The target was a DUF2267 domain-containing protein from Streptomyces.

Target sequence: MTFEQLLEKVRYEGAYPARAQAEEVVHAVLAAFGRQLTGDEHVELTARLPQEAAVSFTTEIPAIEPLTGWGFVKDLASHTGGTAATTRWDTGTVLRVVAQLAGEELISRSIVQLPWLRTAVRPR

Starting minibinder: SEEEIEDFLDFIEGIFRGIIEELKKIKEKLLRKSGSERKKEEIEAIHQQLTVAVRQAAIEVVDELDEALFELLEELEEQ

Backbone model:
Amino acid sequence: MTFEQLLEKVRYEGAYPARAQAEEVVHAVLAAFGRQLTGDEHVELTARLPQEAAVSFTTEIPAIEPLTGWGFVKDLASHTGGTAATTRWDTGTVLRVVAQLAGEELISRSIVQLPWLRTAVRPR
Amino acid sequence: SEEEIEDFLDFIEGIFRGIIEELKKIKEKLLRKSGSERKKEEIEAIHQQLTVAVRQAAIEVVDELDEALFELLEELEEQ
């Protein structure tokens, strides 16, 4: 999947009015997610992402302690200046698309690390 | 618990995401029936207006529920 194809999926699934807004959301969520996912799962997801997304996902070193789902939303909102509700929507949109790229096996292992992922990426 | 609240909020968002998906299907049907590029542009514009409105409604509902439910949970845990 190309980065343009990823942005189009995010734009449609998140109902963003413009590609530029979807792109900002993708980069913000992936940077925050890259601070949370560790180990082999981090490496494997990096290899499955298009280059532009992988750069954002690998921008920072993972944090020492994993966040809760609420903690993740608060942390991301503090970096973007968004509201909790908007940030929750953005997080779910991007991570649901990323889960499709990752595949079931990698996502299942990632949920062991970050249990809140189970509901955040749940199919409709 | 906090986990139960998160599950509920994710469920509510899922309903709105389902509406967005159905609006996409309706748009695709209308585009296949359209005979002109002007009509196709109108269909795309209306679809975008509707899906943006659905996203905004989802955010507003979740915002109200998020604040109310976590405040209630906090009060119960203080007892």
């Amino acid at each position: 999947m190309t980065f343009e194809q990823l942005l189009e999926k995010v734009r449609y699934e998140g109902a963003y009015p413009a590609r530029a807004q979807a792109e900002e959301v993708v980069h913000a969520v992936l940077a925050a997610f890259g601070r949370q996912l560790t180990g082999d799962e981090h490496v494997e997801l990096t290899a499955r992402l298009p280059q532009e997304a992988a750069v954002s996902f690998t921008t920072e070193i993972p944090a020492i302690e994993p966040l809760t789902g609420w903690g993740f939303v608060k942390d991301l909102a503090s970096h973007t200046g968004g509201t909790a509700a908007t940030t929750r929507w953005d997080t779910g949109t991007v991570l649901r698309v990323v889960a499709q790229l990752a595949g079931e096996e990698l996502i299942s292992r990632s949920i062991v690390q970050l249990p809140w992922l189970r509901t955040a990426v749940r199919p409709r | 618990s906090e986990e139960e609240i998160e599950d509920f909020l994710d469920f509510i968002e899922g309903i709105f995401r389902g509406i967005i998906e159905e609006l996409k299907k309706i748009k695709e049907k209308l585009l296949r029936k359209s005979g002109s590029e002007r009509k196709k542009e109108e269909i795309e514009a209306i679809h975008q207006q509707l899906t943006v409105a659905v996203r905004q409604a989802a955010i507003e509902v979740v915002d109200e529920l998020d604040e109310a439910l976590f405040e209630l949970l906090e009060e119960l845990e203080e007892q």

All structures and binding changes described here were computed, not measured in the lab.

The first mutant, Gln48 to Asn in the binder's second helix, was expected to improve binding. Gln48 had made a hydrogen bond to the backbone of target Pro17, whereas the shorter Asn only grazed target Arg11. Elsewhere, binder Glu13 gained a hydrogen bond to the backbone of target Trp89, and binder Asp63 left target Ala85. The benefit may have come from a small shift in how the binder sat. This mutant became the parent.

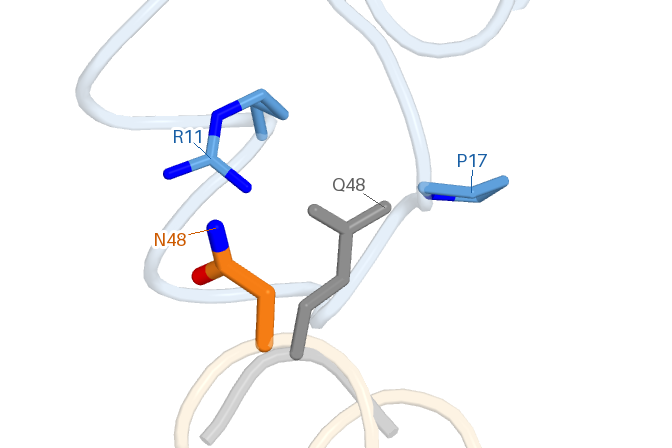
Gln48 to Asn near target Arg11 and Pro17, with the old side chain in gray, the new one in orange and target residues in blue. Dashes in these pictures mark polar contacts in a single prediction; the text counts only contacts that most of the models share.

For Glu13 to Gln, in the binder's first helix, the prediction was that binding went down. Both side chains lay against target Arg88 and Trp89 and bonded to the Trp89 backbone, and the mutant even added contacts elsewhere. The contacts did not explain the drop, and the parent kept Glu13.

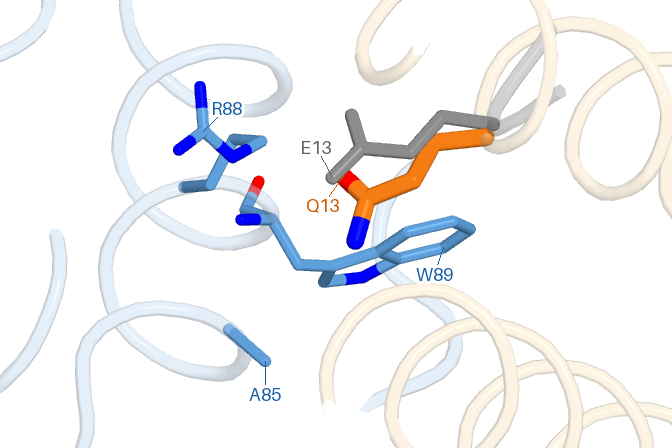
Binder Glu13 to Gln, beside target Ala85, Arg88 and Trp89.

For the mutant combining Asp7 to Tyr, Asp10 to Leu and Arg17 to Lys, predicted affinity fell relative to the parent. Along the binder's first helix, Tyr7 found no lasting partner, and position 10 moved from target Thr119 to Arg88. Lys17 still rested on target Trp89 and Arg96 but lacked arginine's hydrogen bonds to target Thr93 and the Trp89 backbone. Lysine cannot match the branched hydrogen-bonding head of arginine, a plausible cost, though any of the three mutations could have contributed.

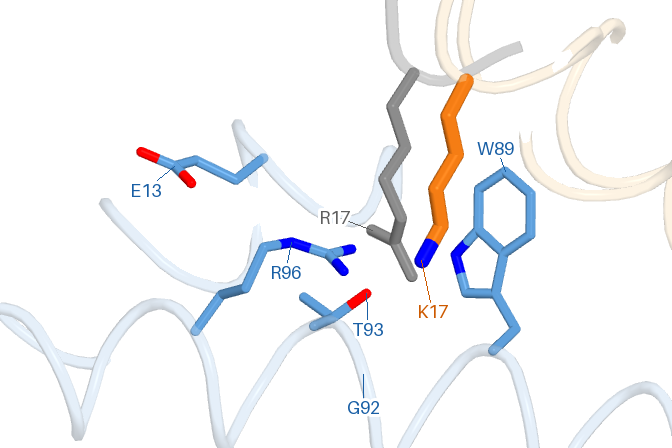
Arg17 to Lys, among target Glu13, Trp89, Gly92, Thr93 and Arg96.

With Arg17 to Ala, Arg55 to Leu and Ala58 to Val, the binder was predicted to hold the target far less avidly. No reliable bound arrangement emerged, leaving only the old contacts to go on. In the parent, all three residues touched target Trp89, and Arg55 also reached from the second helix to target Ala15 and Tyr16. Shortening both arginines while enlarging the alanine may have spoiled the fit around the tryptophan.

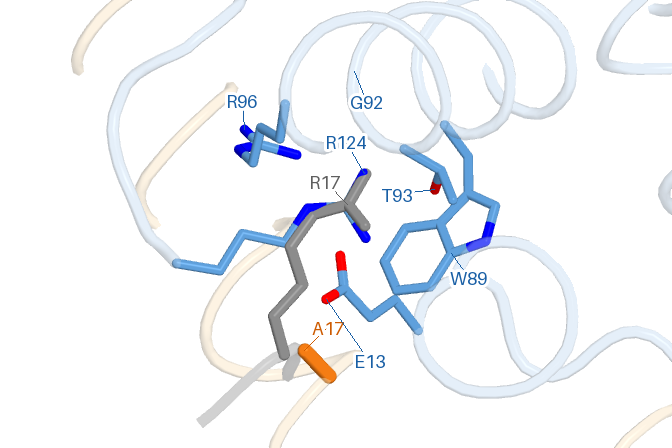
Arg17 to Ala, with target residues including Trp89, Thr93 and Arg96.

Glu13 to Tyr, Thr51 to Trp and Arg55 to Trp together seemed to hurt modelled binding badly. Again the binder could not be placed with confidence. Its Glu13 and Arg55 had both lain against target Trp89, while Thr51 had skimmed target Ala15. Three large aromatic rings may simply have been too much for that space.

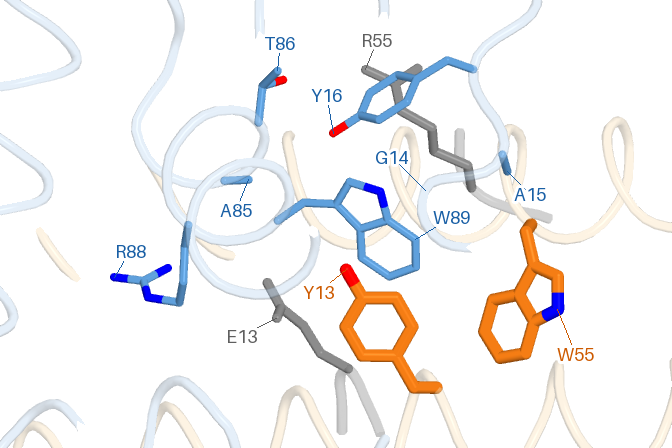
Arg55 to Trp and Glu13 to Tyr, with target residues including Ala15, Tyr16, Arg88 and Trp89.

Thr51 to Ser made the binder behave about the same in the binding prediction. Like threonine, serine only brushed Ala15 in a target loop, so the missing methyl group appeared to matter little. Binder Glu2 and Phe70 picked up contact with target Trp70 to no clear benefit, and the parent stayed as it was.

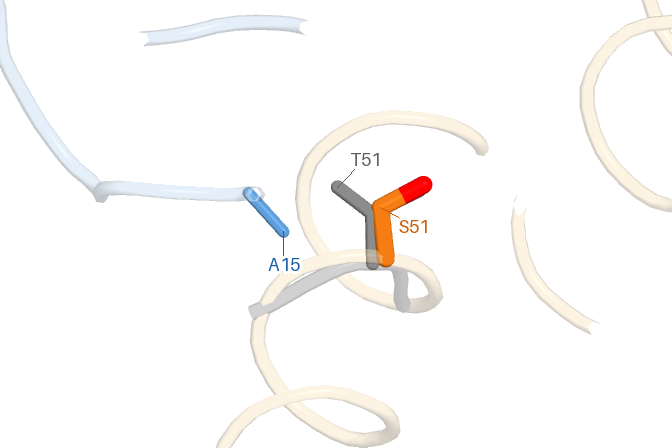
Thr51 to Ser, next to target Ala15.

Glu2 to Arg, near the start of the first helix, was expected to strengthen binding. Glu2 had no stable contact with the target, whereas Arg2 lay against target Trp70. Arginine's flat, charged end suits an aromatic ring, which may have helped offset its closeness to the similarly charged target Arg88. Arg2 joined Asn48 in the parent.

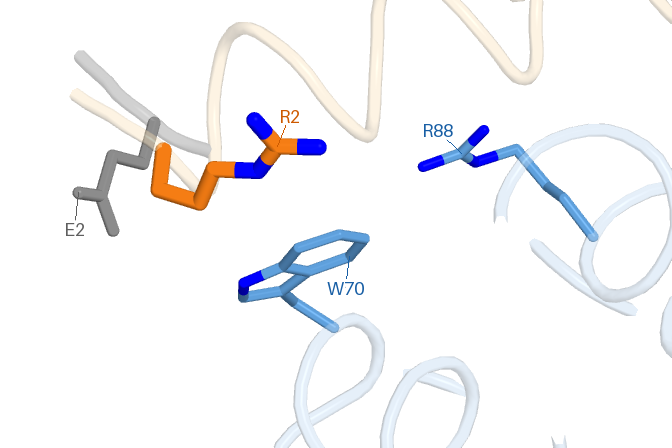
Glu2 to Arg, with target Trp70 and Arg88.

The computed verdict on Glu6 to Lys, Asp10 to Tyr and Asp66 to Phe was that binding went sharply down. Binder Glu6 and Asp66, on different helices, had both formed salt bridges with target Arg88, but their replacements only rested on target Trp70. Tyr10 traded a hydrogen bond to target Thr119 for packing against target Arg88, Thr119 and Ala120, and binder Arg2 came away from Trp70. Stripping the negative charge from around Arg88 was the likeliest problem.

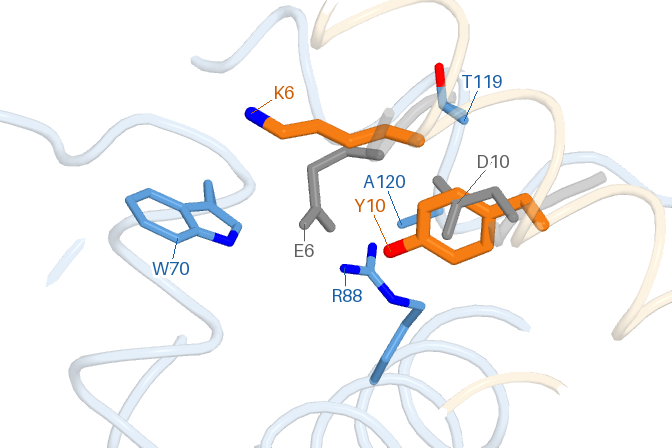
Asp10 to Tyr and Glu6 to Lys, with target Trp70, Arg88, Thr119 and Ala120.

For the mutant carrying Glu6 to Asp, Glu13 to Ile and Lys24 to His, all in the first helix, predicted affinity rose. The shorter Asp6 kept the salt bridge to target Arg88 while giving up contact with target Trp70. Ile13 lost the backbone hydrogen bond but set a nonpolar surface against target Arg88 and Trp89. His24 touched target Tyr12, as lysine had, and added a hydrogen bond to its backbone.

Elsewhere, binder Asp10 settled against target Thr119, binder Lys27 against target Tyr12, and binder Asn48 bonded to target Arg11. No single mutation could take the credit, and all three passed into the parent.

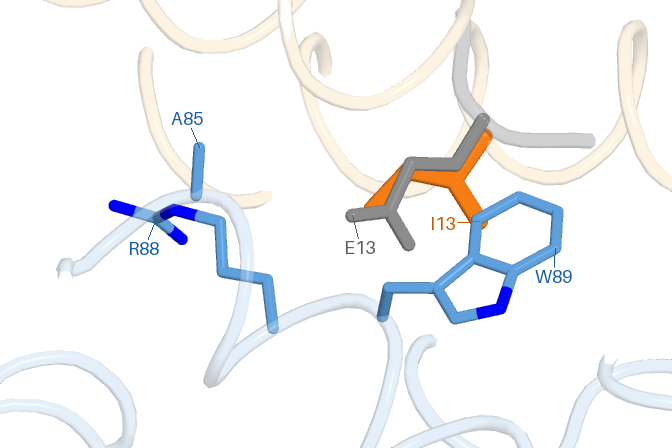
Binder Glu13 to Ile, beside target Ala85, Arg88 and Trp89.

With Val52 to Ile, Asp66 to Glu and Ala68 to Lys in the second helix, the binder was predicted to hold on much as before. Ile52 stayed on target Pro17, Glu66 kept the salt bridge to target Arg88 while also reaching Trp70, and position 68 remained out of contact. Binder His24, Lys27 and His47 each lost an interaction with target Tyr12, perhaps cancelling any gain. The mutations were not kept.

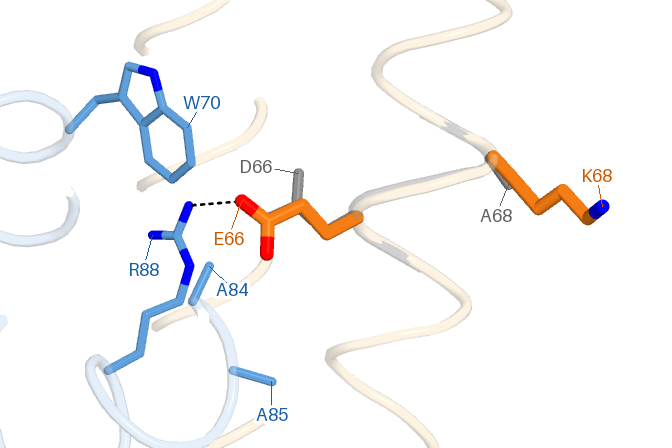
Asp66 to Glu and Ala68 to Lys, with target Trp70, Ala84, Ala85 and Arg88.

Asp6 to Asn, Glu21 to Leu and Val62 to Ala appeared to do serious harm to computed binding. Neutral Asn6 touched target Trp70 and offered target Arg88 a hydrogen bond in place of a salt bridge. Binder Glu21 had paired with target Arg96, but Leu21 lay against the target's Glu13 instead. Ala62 hardly reached target Ala85, where valine had sat. New contacts from binder Glu3 to target Thr68 and Gly69 apparently could not make up for the lost charge pairing and packing.

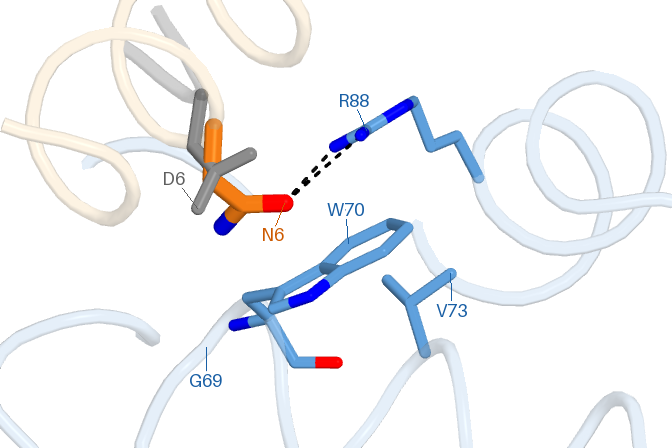
Asp6 to Asn, with target Gly69, Trp70, Val73 and Arg88.

Glu71 to Ala made no real difference to how well the binder was predicted to bind. Neither side chain at this position, late in the second helix, had a steady contact with the target, so there was little to gain or lose. The parent kept Glu71.

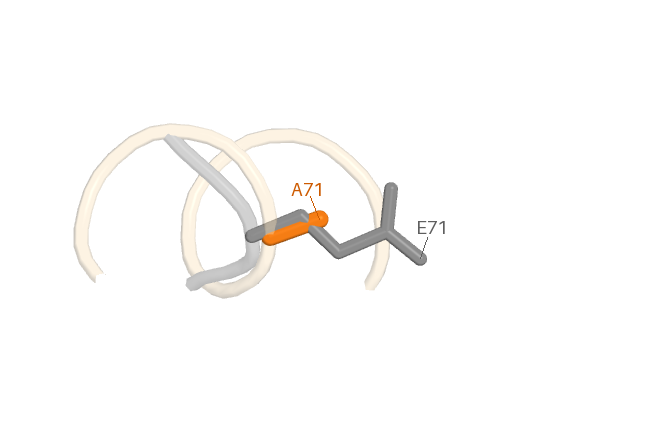
Glu71 to Ala, with no target residue near enough to draw.

Val52 to Ile, this time alone, was expected to leave binding as it was. Either branched side chain sat against the ring of target Pro17, suggesting that valine already supplied enough nonpolar surface. Binder His47 slipped off target Tyr12 and binder Asn48 lost its bond to target Arg11, without evident cost. Valine stayed.

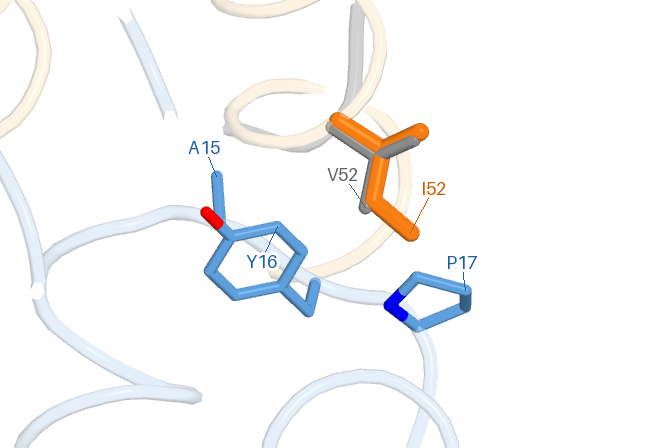
Val52 to Ile, beside target Ala15, Tyr16 and Pro17.

For the reversal of Arg2 to Glu, the prediction was that binding went down. This time Glu2 did touch target Trp70, so contact alone did not explain arginine's advantage. Binder Asp10 gained a salt bridge to target Arg88 while binder Asp66 lost its own, and some packing on target Thr119 and Ala85 disappeared. Arginine may have suited the ring better, or helped keep the nearby acids in place.

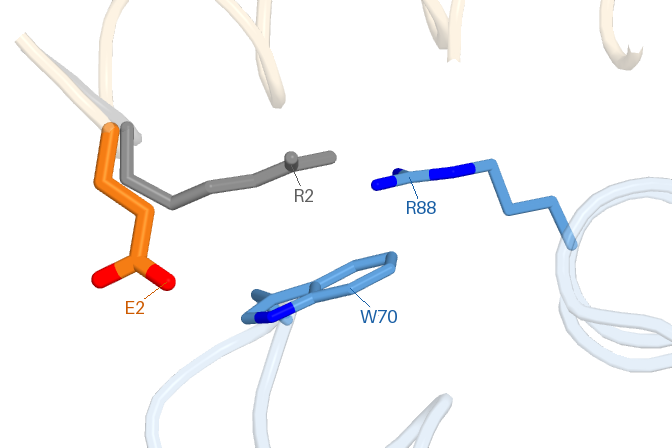
Arg2 to Glu, with target Trp70 and Arg88.

For the mutant with Arg2 to His, Asp6 to Leu and Ile13 to Val, modelled affinity fell far below the parent's. His2 made no lasting contact, and Leu6 lay on target Trp70 with no charge to offer target Arg88. The smaller Val13 still reached target Trp89 but no longer Arg88. As in other mutants lacking an acid at position 6, the lost salt bridge was a strong suspect, though it was never tested alone.

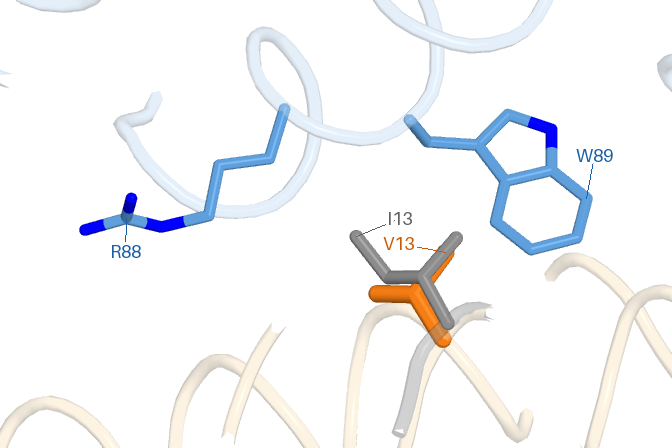
Ile13 to Val, beside target Arg88 and Trp89.

With Ile13 to Leu, Arg17 to Ser and His24 to Phe, the binder was predicted to grip much less tightly. Leu13 preserved the contacts with target Arg88 and Trp89. Ser17, however, gave up arginine's whole network with target Trp89, Thr93 and Arg96, touching target Arg124 instead. Phe24 stayed against target Tyr12 without the backbone hydrogen bond, and binder Lys27 let go of that tyrosine too. The loss of polar interactions at both sites probably mattered.

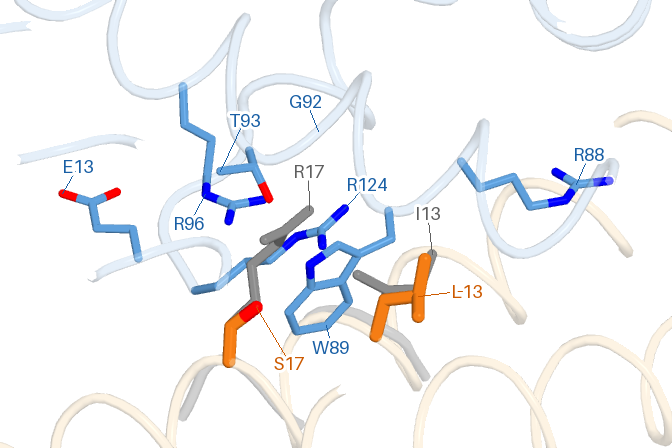
Arg17 to Ser and Ile13 to Leu, with target residues including Arg88, Trp89, Thr93, Arg96 and Arg124.

His47 to Phe, in the second helix, left the binder's predicted hold about the same. Histidine had rested on target Tyr12, while phenylalanine found no steady partner, and binder Lys27 also lost its contacts with Tyr12. Those interactions therefore looked dispensable. The mutation was not kept.

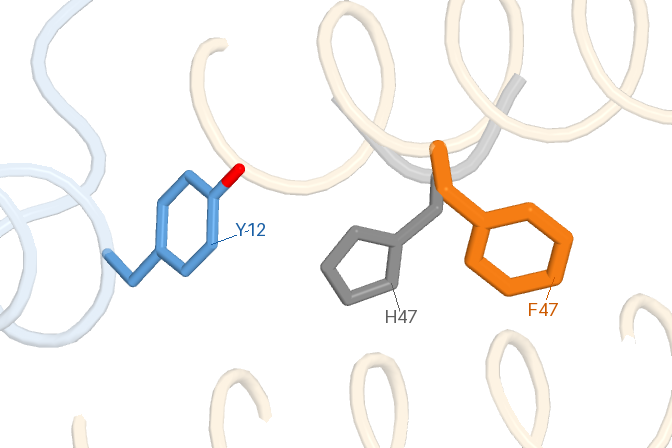
His47 to Phe, near target Tyr12.

The best design overall carried Glu2 to Arg, Glu6 to Asp, Glu13 to Ile, Lys24 to His and Gln48 to Asn. It was predicted to bind far better than the starting minibinder, and its interface was modelled with confidence.

Final sequence: SREEIDDFLDFIIGIFRGIIEELHKIKEKLLRKSGSERKKEEIEAIHNQLTVAVRQAAIEVVDELDEALFELLEELEEQ

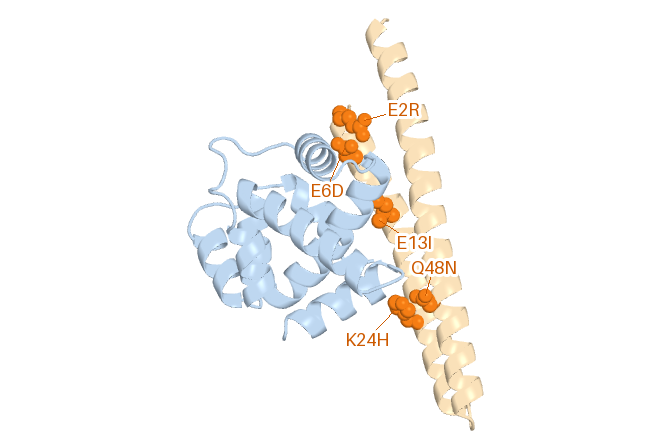
The final complex, with the target in pale blue, the binder in pale orange and side chains that differ from the start as orange spheres.

Taken together, the predictions favored a binder that surrounded target Trp89 and supplied negative charge to target Arg88. Binder Ile13, Phe16, Arg17, Ile20, Arg55 and Ala58 formed the surface around the tryptophan, with Arg17 also hydrogen bonding to its backbone and to target Thr93. For Arg88, the preferred partners were acids at binder positions 6 and 66, where either Asp or Glu could form the salt bridge. Every mutant that replaced Arg17 or Arg55, or removed the acid at position 6, fared worse, though always in company with other mutations.

Around that center, single mutations supported Arg over Glu at binder position 2, beside target Trp70, and Asn over Gln at position 48, near target Arg11. Binder His24 on target Tyr12, Glu21 opposite target Arg96 and Val62 on target Ala85 had support only from combined mutants. Positions 47, 51, 52 and 71 each tolerated a single substitution without gain. What the predictions most disfavored were combinations that took acids away from target Arg88, cut binder Arg17 down to a small residue, or crowded large aromatic side chains around target Trp89.